User: The target is a winged helix-turn-helix transcriptional regulator from Actinomycetes, possibly just one domain of it.

Target sequence: MALPRTYESQNCSIARSLEVVGDRWTLLVIRSAFEGVRRFDDFQDVLGVARNVLTDRLNRLCDEGIMRRVPYQVRPERHEYRLTRKGVELWPAMMTLLMWGDRHYAPEGAPGDRRPSGL

Starting nanobody, numbered sequentially: QVQLQESGGGLVQAGGSLRLSCAASAADFNIYPLGWYRQAPGKERAAAAAAFSDGSTIAADSVKGRFTISRDNAKNTVYLQMNSLKPEDTAVYYCAALDYDDGGRLYWGQGTQVTVSS

A model of the two together, with the target as the first chain:
């Protein structure tokens, strides 16, 4: 029997947060927004993710008020994606996750010729 | 354009202390200083410490217990008190801030040099 794909039975705020940001790629979309990525094609280039997956992640982030669409072209209409105040409030969690990942999973001996850490 | 004013760097002997400060321009309410990253010679820029609007702070393991970050929201300024300094703390320290007009984009100050002699 397949397990539920949601965390409804967990009744905790971590589970509720994971319903919003716990899908694959979602936190990396948020990270990229903090790094200044705004346009769909630029997100796709940075992340290497399929268009339909990226569309789903951006739509959900906008539906949750974490990101907003800002028009930059009228014909055809195109939008940038920008973090809202709610989205910016995720910065502490992102930073903590980054530092934890650096401690436990970053390659040893990261010399100065390596690319900078993200976020 | 985001403008950040970093100060407090300099040369100090091992075991000494320094206090860094970083302020956004007084007229720019959309700039929110968060903390410091540092770049040691030949190394990549790495997060050192940050303070958040809810009063919580984080710091890299290499500086925990020695560096204390604090924030003065009225002055839109973040401070880094650096105690028990070690030669490996030698780096350029960059203030990091969010530009709220640019959807939370991170920006860096010009950097302030901290040099710790043995």
């Amino acid at each position: 029997m397949a397990l539920p794909r949601t965390y409804e039975s967990q009744n905790c705020s971590i589970a509720r947060s994971l319903e919003v940001v716990g899908d694959r790629w979602t936190l990396l979309v948020i990270r990229s927004a903090f790094e200044g990525v705004r346009r769909f094609d630029d997100f796709q280039d940075v992340l290497g993710v399929a268009r339909n997956v990226l569309t789903d992640r951006l739509n959900r982030l906008c539906d949750e008020g974490i990101m907003r669409r800002v028009p930059y072209q009228v014909r055809p209409e195109r939008h940038e994606y920008r973090l809202t105040r709610k989205g910016v409030e995720l910065w502490p969690a992102m930073m903590t996750l980054l530092m934890w990942g650096d401690r436990h999973y970053a390659p040893e001996g990261a010399p100065g010729d390596r690319r900078p850490s993200g976020l | 354009q985001v403008q950040l004013q970093e100060s407090g760097g300099g040369l100090v002997q091992a075991g000494g202390s320094l206090r860094l400060s970083c302020a956004a321009s007084a007229a720019d309410f959309n700039i929110y200083p968060l903390g410091w990253y540092r770049q040691a010679p030949g190394k990549e820029r790495a997060a050192a410490a940050a303070a958040f609007s809810d009063g919580s702070t984080i710091a890299a393991d290499s500086v925990k217990g020695r560096f204390t970050i604090s924030r003065d929201n009225a002055k839109n300024t973040v401070y880094l008190q650096m105690n028990s300094l070690k030669p490996e703390d030698t780096a350029v320290y960059y203030c990091a801030a969010l530009d709220y007009d640019d959807g939370g984009r991170l920006y860096w100050g010009q950097g302030t040099q901290v040099t710790v002699s043995s």

Structures and binding effects alike are computed rather than measured.

What happens with the nanobody replacements F29→G, L34→M and S53→L together?

Model: Of these, only L34 in CDR1 has a steady contact, with target W91. The mutant is predicted to be tolerated, leaving the parent sequence unchanged. M34 only grazes W91, but neighboring P33 now meets that ring and may compensate.

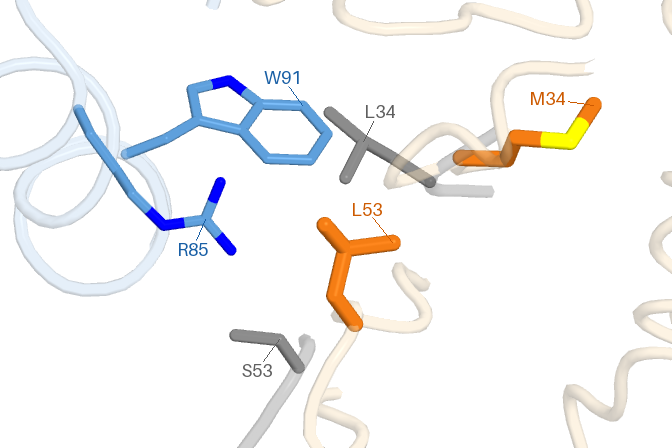
L34→M and S53→L near target R85 and W91, with old side chains gray, new ones orange and target residues blue. Here and below, any dashes link polar atoms that lie close in one sampled model; the text follows the consensus of the predictions, so the two can differ.

User: And F52→N, D101→S and L106→A?

Model: F52 in CDR2 rests against target W91, P92 and M95. In CDR3, D101 brushes target R82, while L106 touches target W91 and L119 and forms a backbone hydrogen bond with F34. The mutant is predicted to bind more weakly and cannot be placed reliably. Losing two large hydrophobic groups is a plausible cause, though the effects cannot be separated.

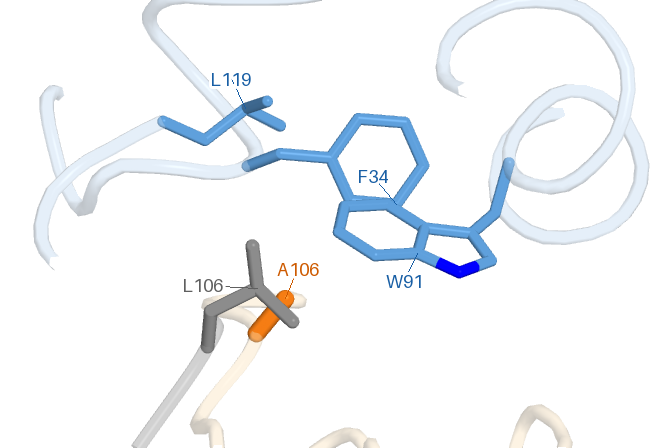
L106→A beside target F34, W91 and L119.

User: What about N30→I?

Model: N30 in CDR1 has no lasting target contact. Predicted binding is about the same, so the parent sequence stays. I30 makes no steady contact either, although framework K43 now touches target G109.

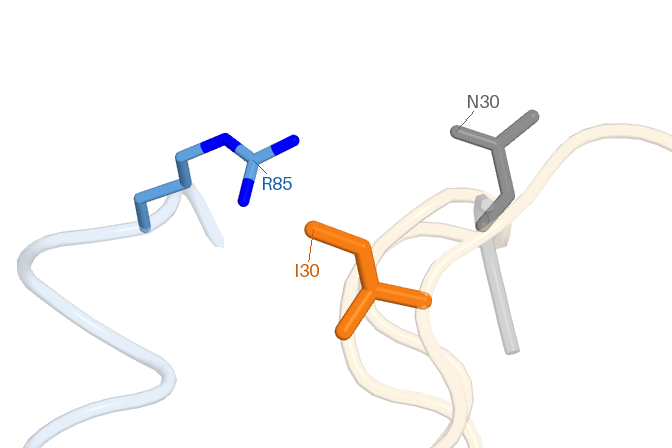
N30→I near target R85.

User: What does G104→N do?

Model: This CDR3 glycine lightly touches target F34, R38 and V88. The replacement is predicted to be severely damaging. No dependable binding arrangement emerges, perhaps because a side chain crowds the target or restricts the loop's backbone.

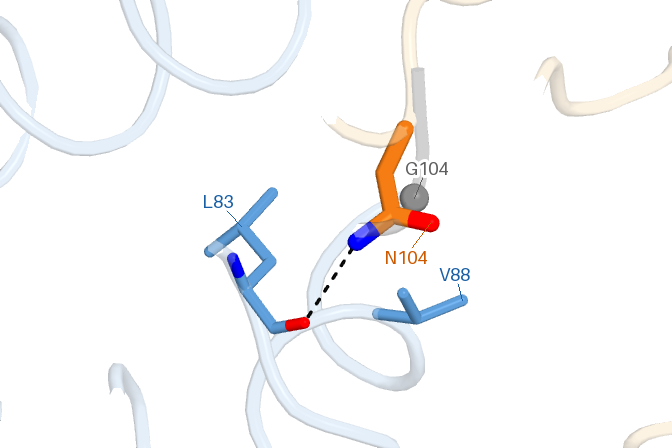
G104→N beside target L83 and V88.

User: How does F52→Y fare?

Model: F52 lies against target W91, P92 and M95. Tyrosine is predicted to diminish binding. Its placement is uncertain, but the added hydroxyl may suit this nonpolar patch poorly.

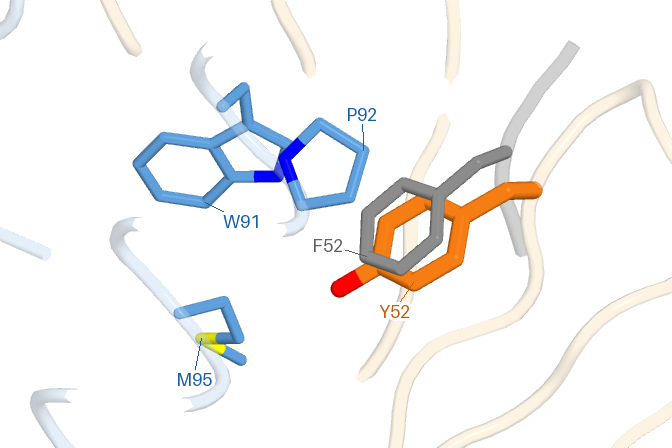
F52→Y beside target W91, P92 and M95.

User: And G104→D?

Model: The glycine skims target F34, R38 and V88. This mutant is predicted to bind more weakly, with no clear docking position. Although an acid could pair with R38, the need for a small, flexible residue probably matters more.

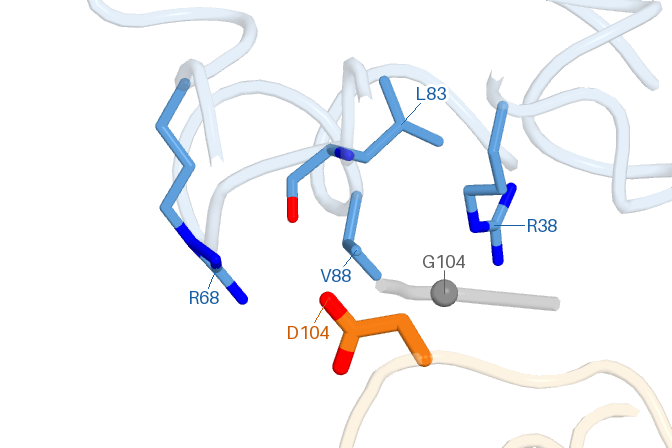
G104→D laid onto the parent sequence's pose, near target R38, R68, L83 and V88.

User: What about Y100→Q, G104→M and L106→R?

Model: In CDR3, Y100 leans on target R85 and V88, G104 skims target F34, R38 and V88, and L106 meets target F34, W91 and L119. Together the replacements are predicted to diminish binding sharply, and the complex is poorly defined. Removing a ring, enlarging the glycine and putting charge among hydrophobic residues could each contribute.

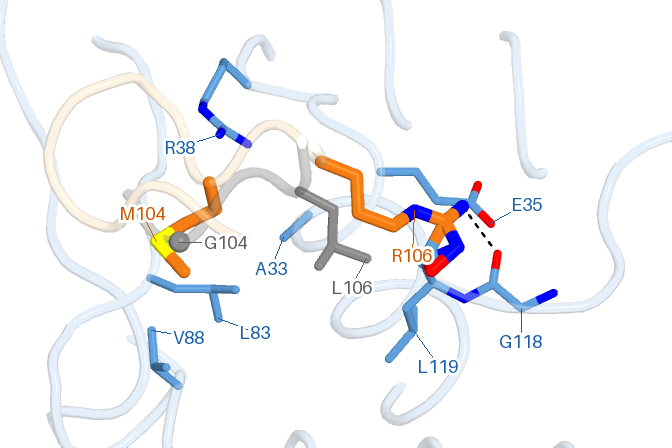
L106→R and G104→M near target A33, R38, L83, V88 and L119.

User: And L106→H alone?

Model: The leucine sits against target W91 and L119, its backbone bonded to F34. Histidine is predicted to be damaging and yields no trustworthy arrangement. That backbone bond needs no particular side chain, so lost hydrophobic fit is the likelier explanation.

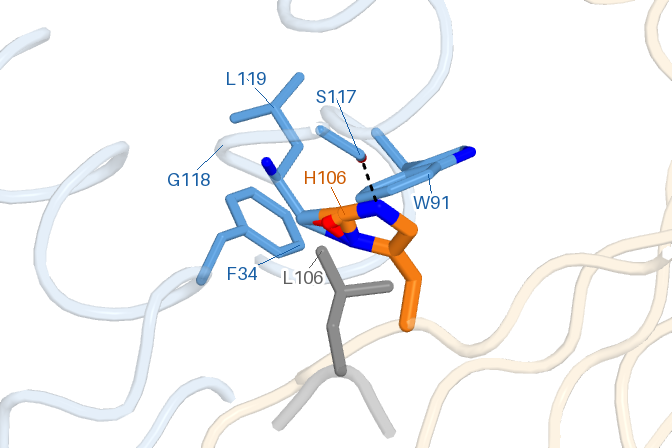
L106→H beside target F34, W91 and L119.

User: What about Y100→Q alone?

Model: The ring contacts target R85 and V88. The mutant is predicted to bind more weakly, and its position is unresolved. Glutamine probably cannot match the broad surface that tyrosine offers both residues.

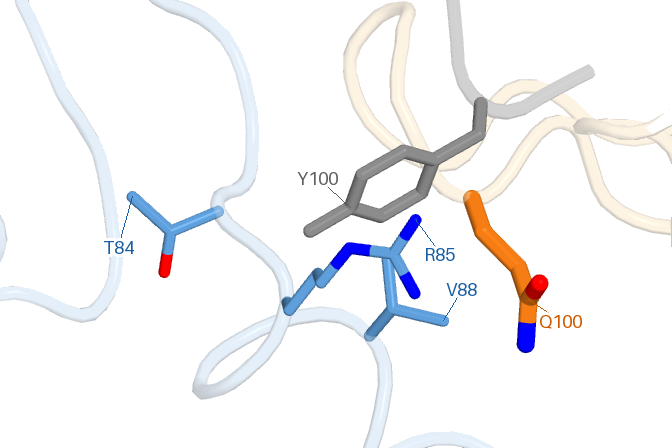
Y100→Q near target T84, R85 and V88.

User: How about A59→V, Y100→L and D102→N?

Model: A59 in CDR2 grazes target M99, Y100 meets target R85 and V88, and D102 in CDR3 makes a salt bridge and a backbone hydrogen bond with target R38. The combination is predicted to be highly damaging, with no reliable model of the complex. The lost ring or charge may matter, but neither can be singled out.

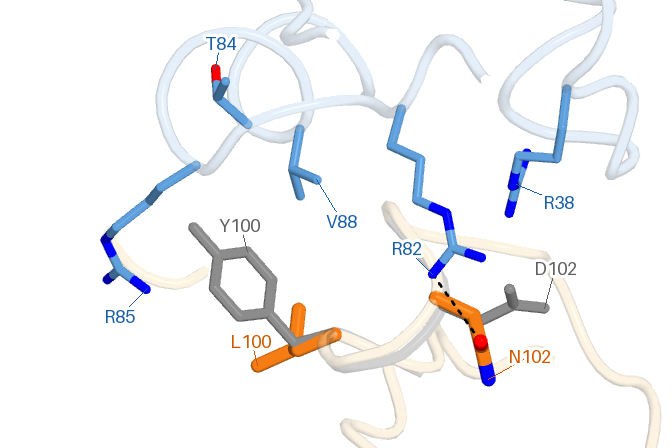
Y100→L and D102→N near target R38, R82, R85 and V88.

User: What does P33→S do?

Model: P33 in CDR1 makes no steady target contact. Serine is predicted to boost binding greatly, and this mutant becomes the parent sequence. S33 only brushes target W91, but neighboring Y32 now lies against target V88, E89 and P92. Meanwhile, L34 and F52 lose their contacts with W91, and Y100 with V88. Removing proline's backbone constraint probably lets CDR1 bring Y32 onto the target helix.

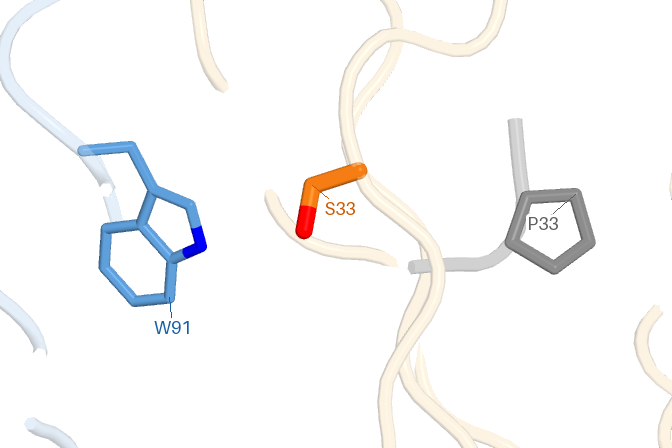
P33→S near target W91, with the old binder laid onto the new pose.

User: And F52→I?

Model: F52 now rests on target P92. The mutant is predicted to bind far more weakly. I52 touches target W91 and P92, S33 and A50 also meet W91, and A47 meets M95, but Y32 loses all three of its contacts. The branched side chain seems to shift the interface at Y32's expense.

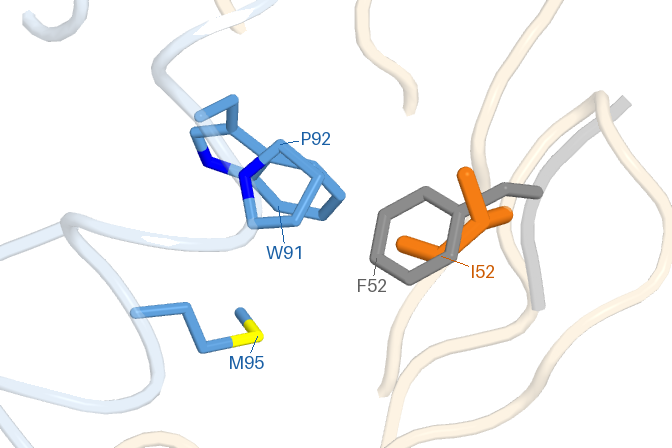
F52→I beside target W91, P92 and M95.

User: What about L34→M on this parent sequence?

Model: L34 no longer has a steady target contact. The replacement is predicted to be very damaging, leaving the binding arrangement uncertain. Contacts do not explain this. Since methionine was tolerated in a mutant retaining P33, leucine may support the rearranged CDR1.

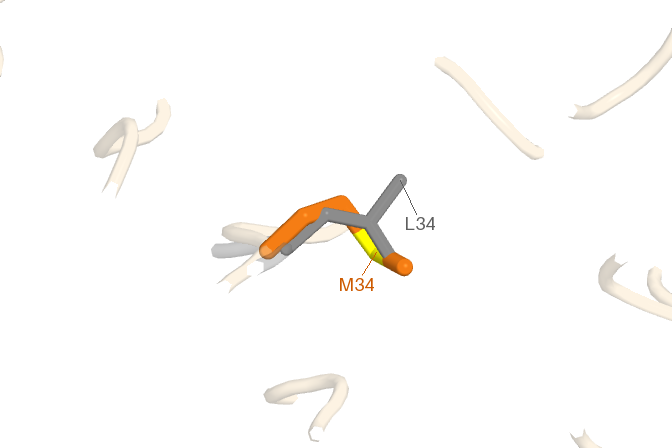
L34→M laid onto the parent sequence's pose, with no target residue close enough to draw.

User: How does Y32→F fare?

Model: Y32 covers target V88, E89 and P92. Phenylalanine is predicted to be tolerated without a clear gain, so tyrosine stays. The new ring keeps all three contacts, and F52 picks up target M95. The hydroxyl appears dispensable.

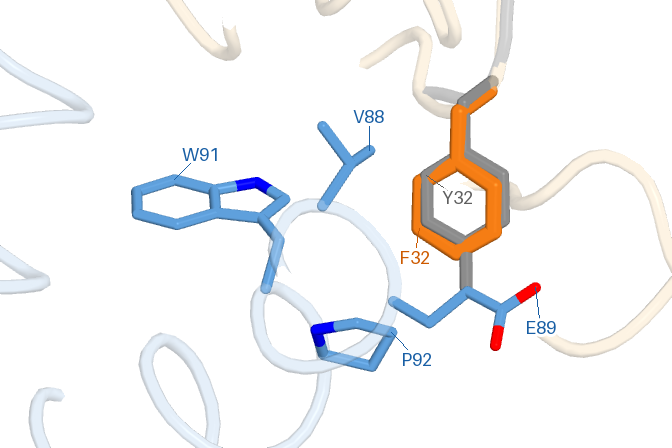
Y32→F beside target V88, E89, W91 and P92.

User: And G103→R?

Model: The backbone of this CDR3 glycine hydrogen-bonds to target R38 and to the backbone of L83. Arginine is predicted to diminish binding severely. No convincing arrangement emerges, and a bulky positive group probably fits badly so near target R38 and R82.

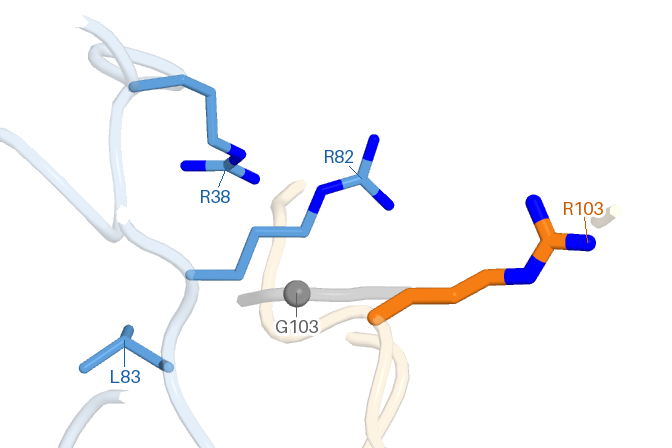
G103→R near target R38, R82 and L83.

User: What about N30→I, S53→L and D102→L?

Model: N30 brushes target R85, S53 in CDR2 has no steady contact, and D102 now only grazes target R38. This mutant is predicted to bind more tightly and takes over as the parent sequence. L102 makes a backbone hydrogen bond to target R82, while positions 30 and 53 gain nothing. F52 regains target M95 and Y100 regains V88, though I58 loses T96. CDR3 may settle better, but no single replacement can be credited.

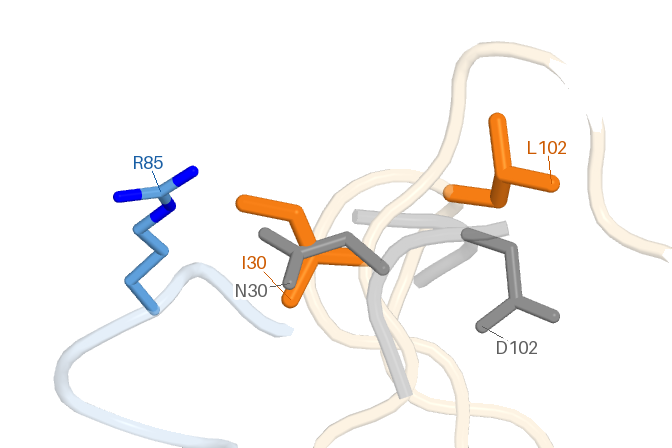
D102→L and N30→I, with target R85 drawn.

User: What does L34→M do in this background?

Model: L34 still lacks a steady target contact. The mutant is predicted to bind much more weakly. M34 makes none either, and although F52 gains target W91, Y32 comes away from V88, E89 and P92. This suggests that leucine helps position Y32 indirectly.

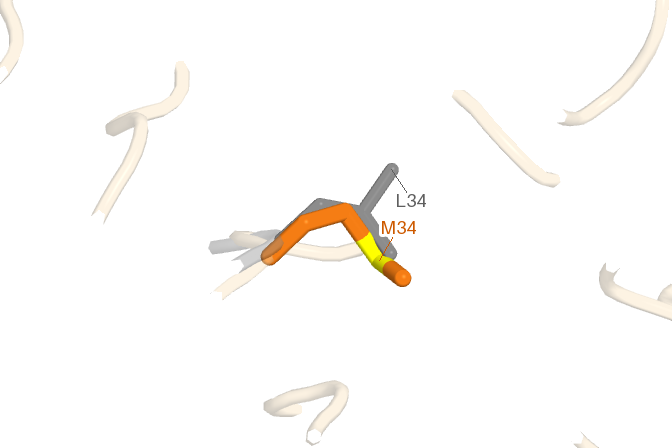
L34→M, with no target residue near enough to show.

User: And F29→T?

Model: F29 in CDR1 has no lasting contact with the target. Threonine is predicted to be advantageous and joins the parent sequence. It gains no contact, so the interface does not explain the improvement.

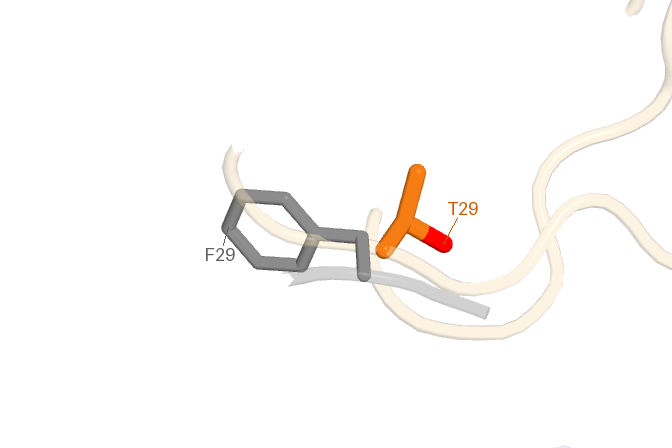
F29→T, with no target residue within drawing range.

User: What about Y32→I?

Model: The tyrosine spans target V88, E89 and P92. Isoleucine is predicted to diminish binding greatly. It merely brushes V88, and F52 loses target M95. Since phenylalanine was tolerated, this site probably needs the reach and flat face of an aromatic ring.

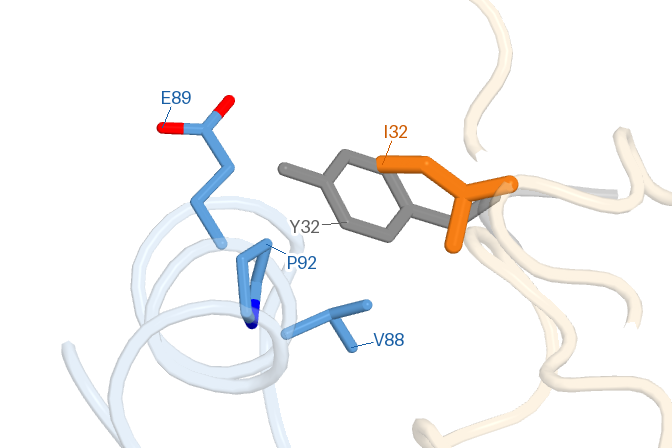
Y32→I beside target V88, E89 and P92.

User: Which design comes out best, and what does this target want?

Model: The best carries F29→T, N30→I, P33→S, S53→L and D102→L. It is predicted to bind far more tightly than the starting nanobody, with a confidently modelled interface.

Final sequence: QVQLQESGGGLVQAGGSLRLSCAASAADTIIYSLGWYRQAPGKERAAAAAAFLDGSTIAADSVKGRFTISRDNAKNTVYLQMNSLKPEDTAVYYCAALDYDLGGRLYWGQGTQVTVSS

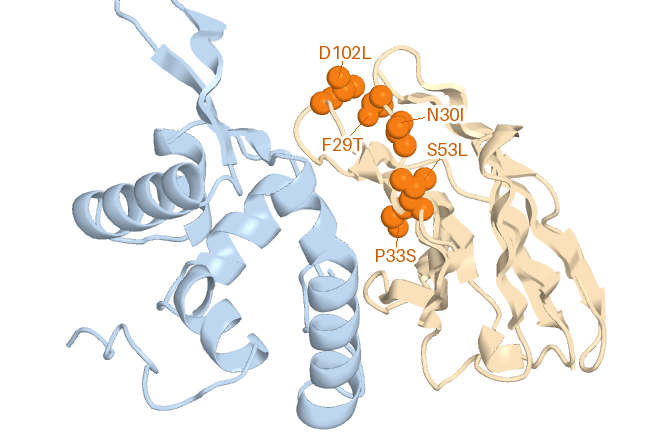
The final complex, with the target pale blue, the binder pale orange and side chains that differ from the start as orange spheres.

The predictions favor aromatic and hydrophobic side chains along the target helix from R85 to M99. That means tyrosine or phenylalanine at binder position 32 against V88, E89 and P92, phenylalanine at 52 against P92 and M95, and tyrosine at 100 against R85, V88 and E89. Behind Y32, they favor serine at 33 together with leucine at 34, apparently to shape the loop.

In CDR3 they favor glycine at 103, whose backbone bonds to target L83, glycine at 104, and leucine at 106 against target F34, W91 and L119. Binder L98 and I58 add hydrophobic contacts, and D61 and D101 form salt bridges with target R103 and R85, though none of these four was varied alone.

The changes to avoid, by these predictions, are side chains at 103 or 104, polar groups at 52 or 106, loss of the ring at 32, 52 or 100, and methionine at 34 once serine occupies 33.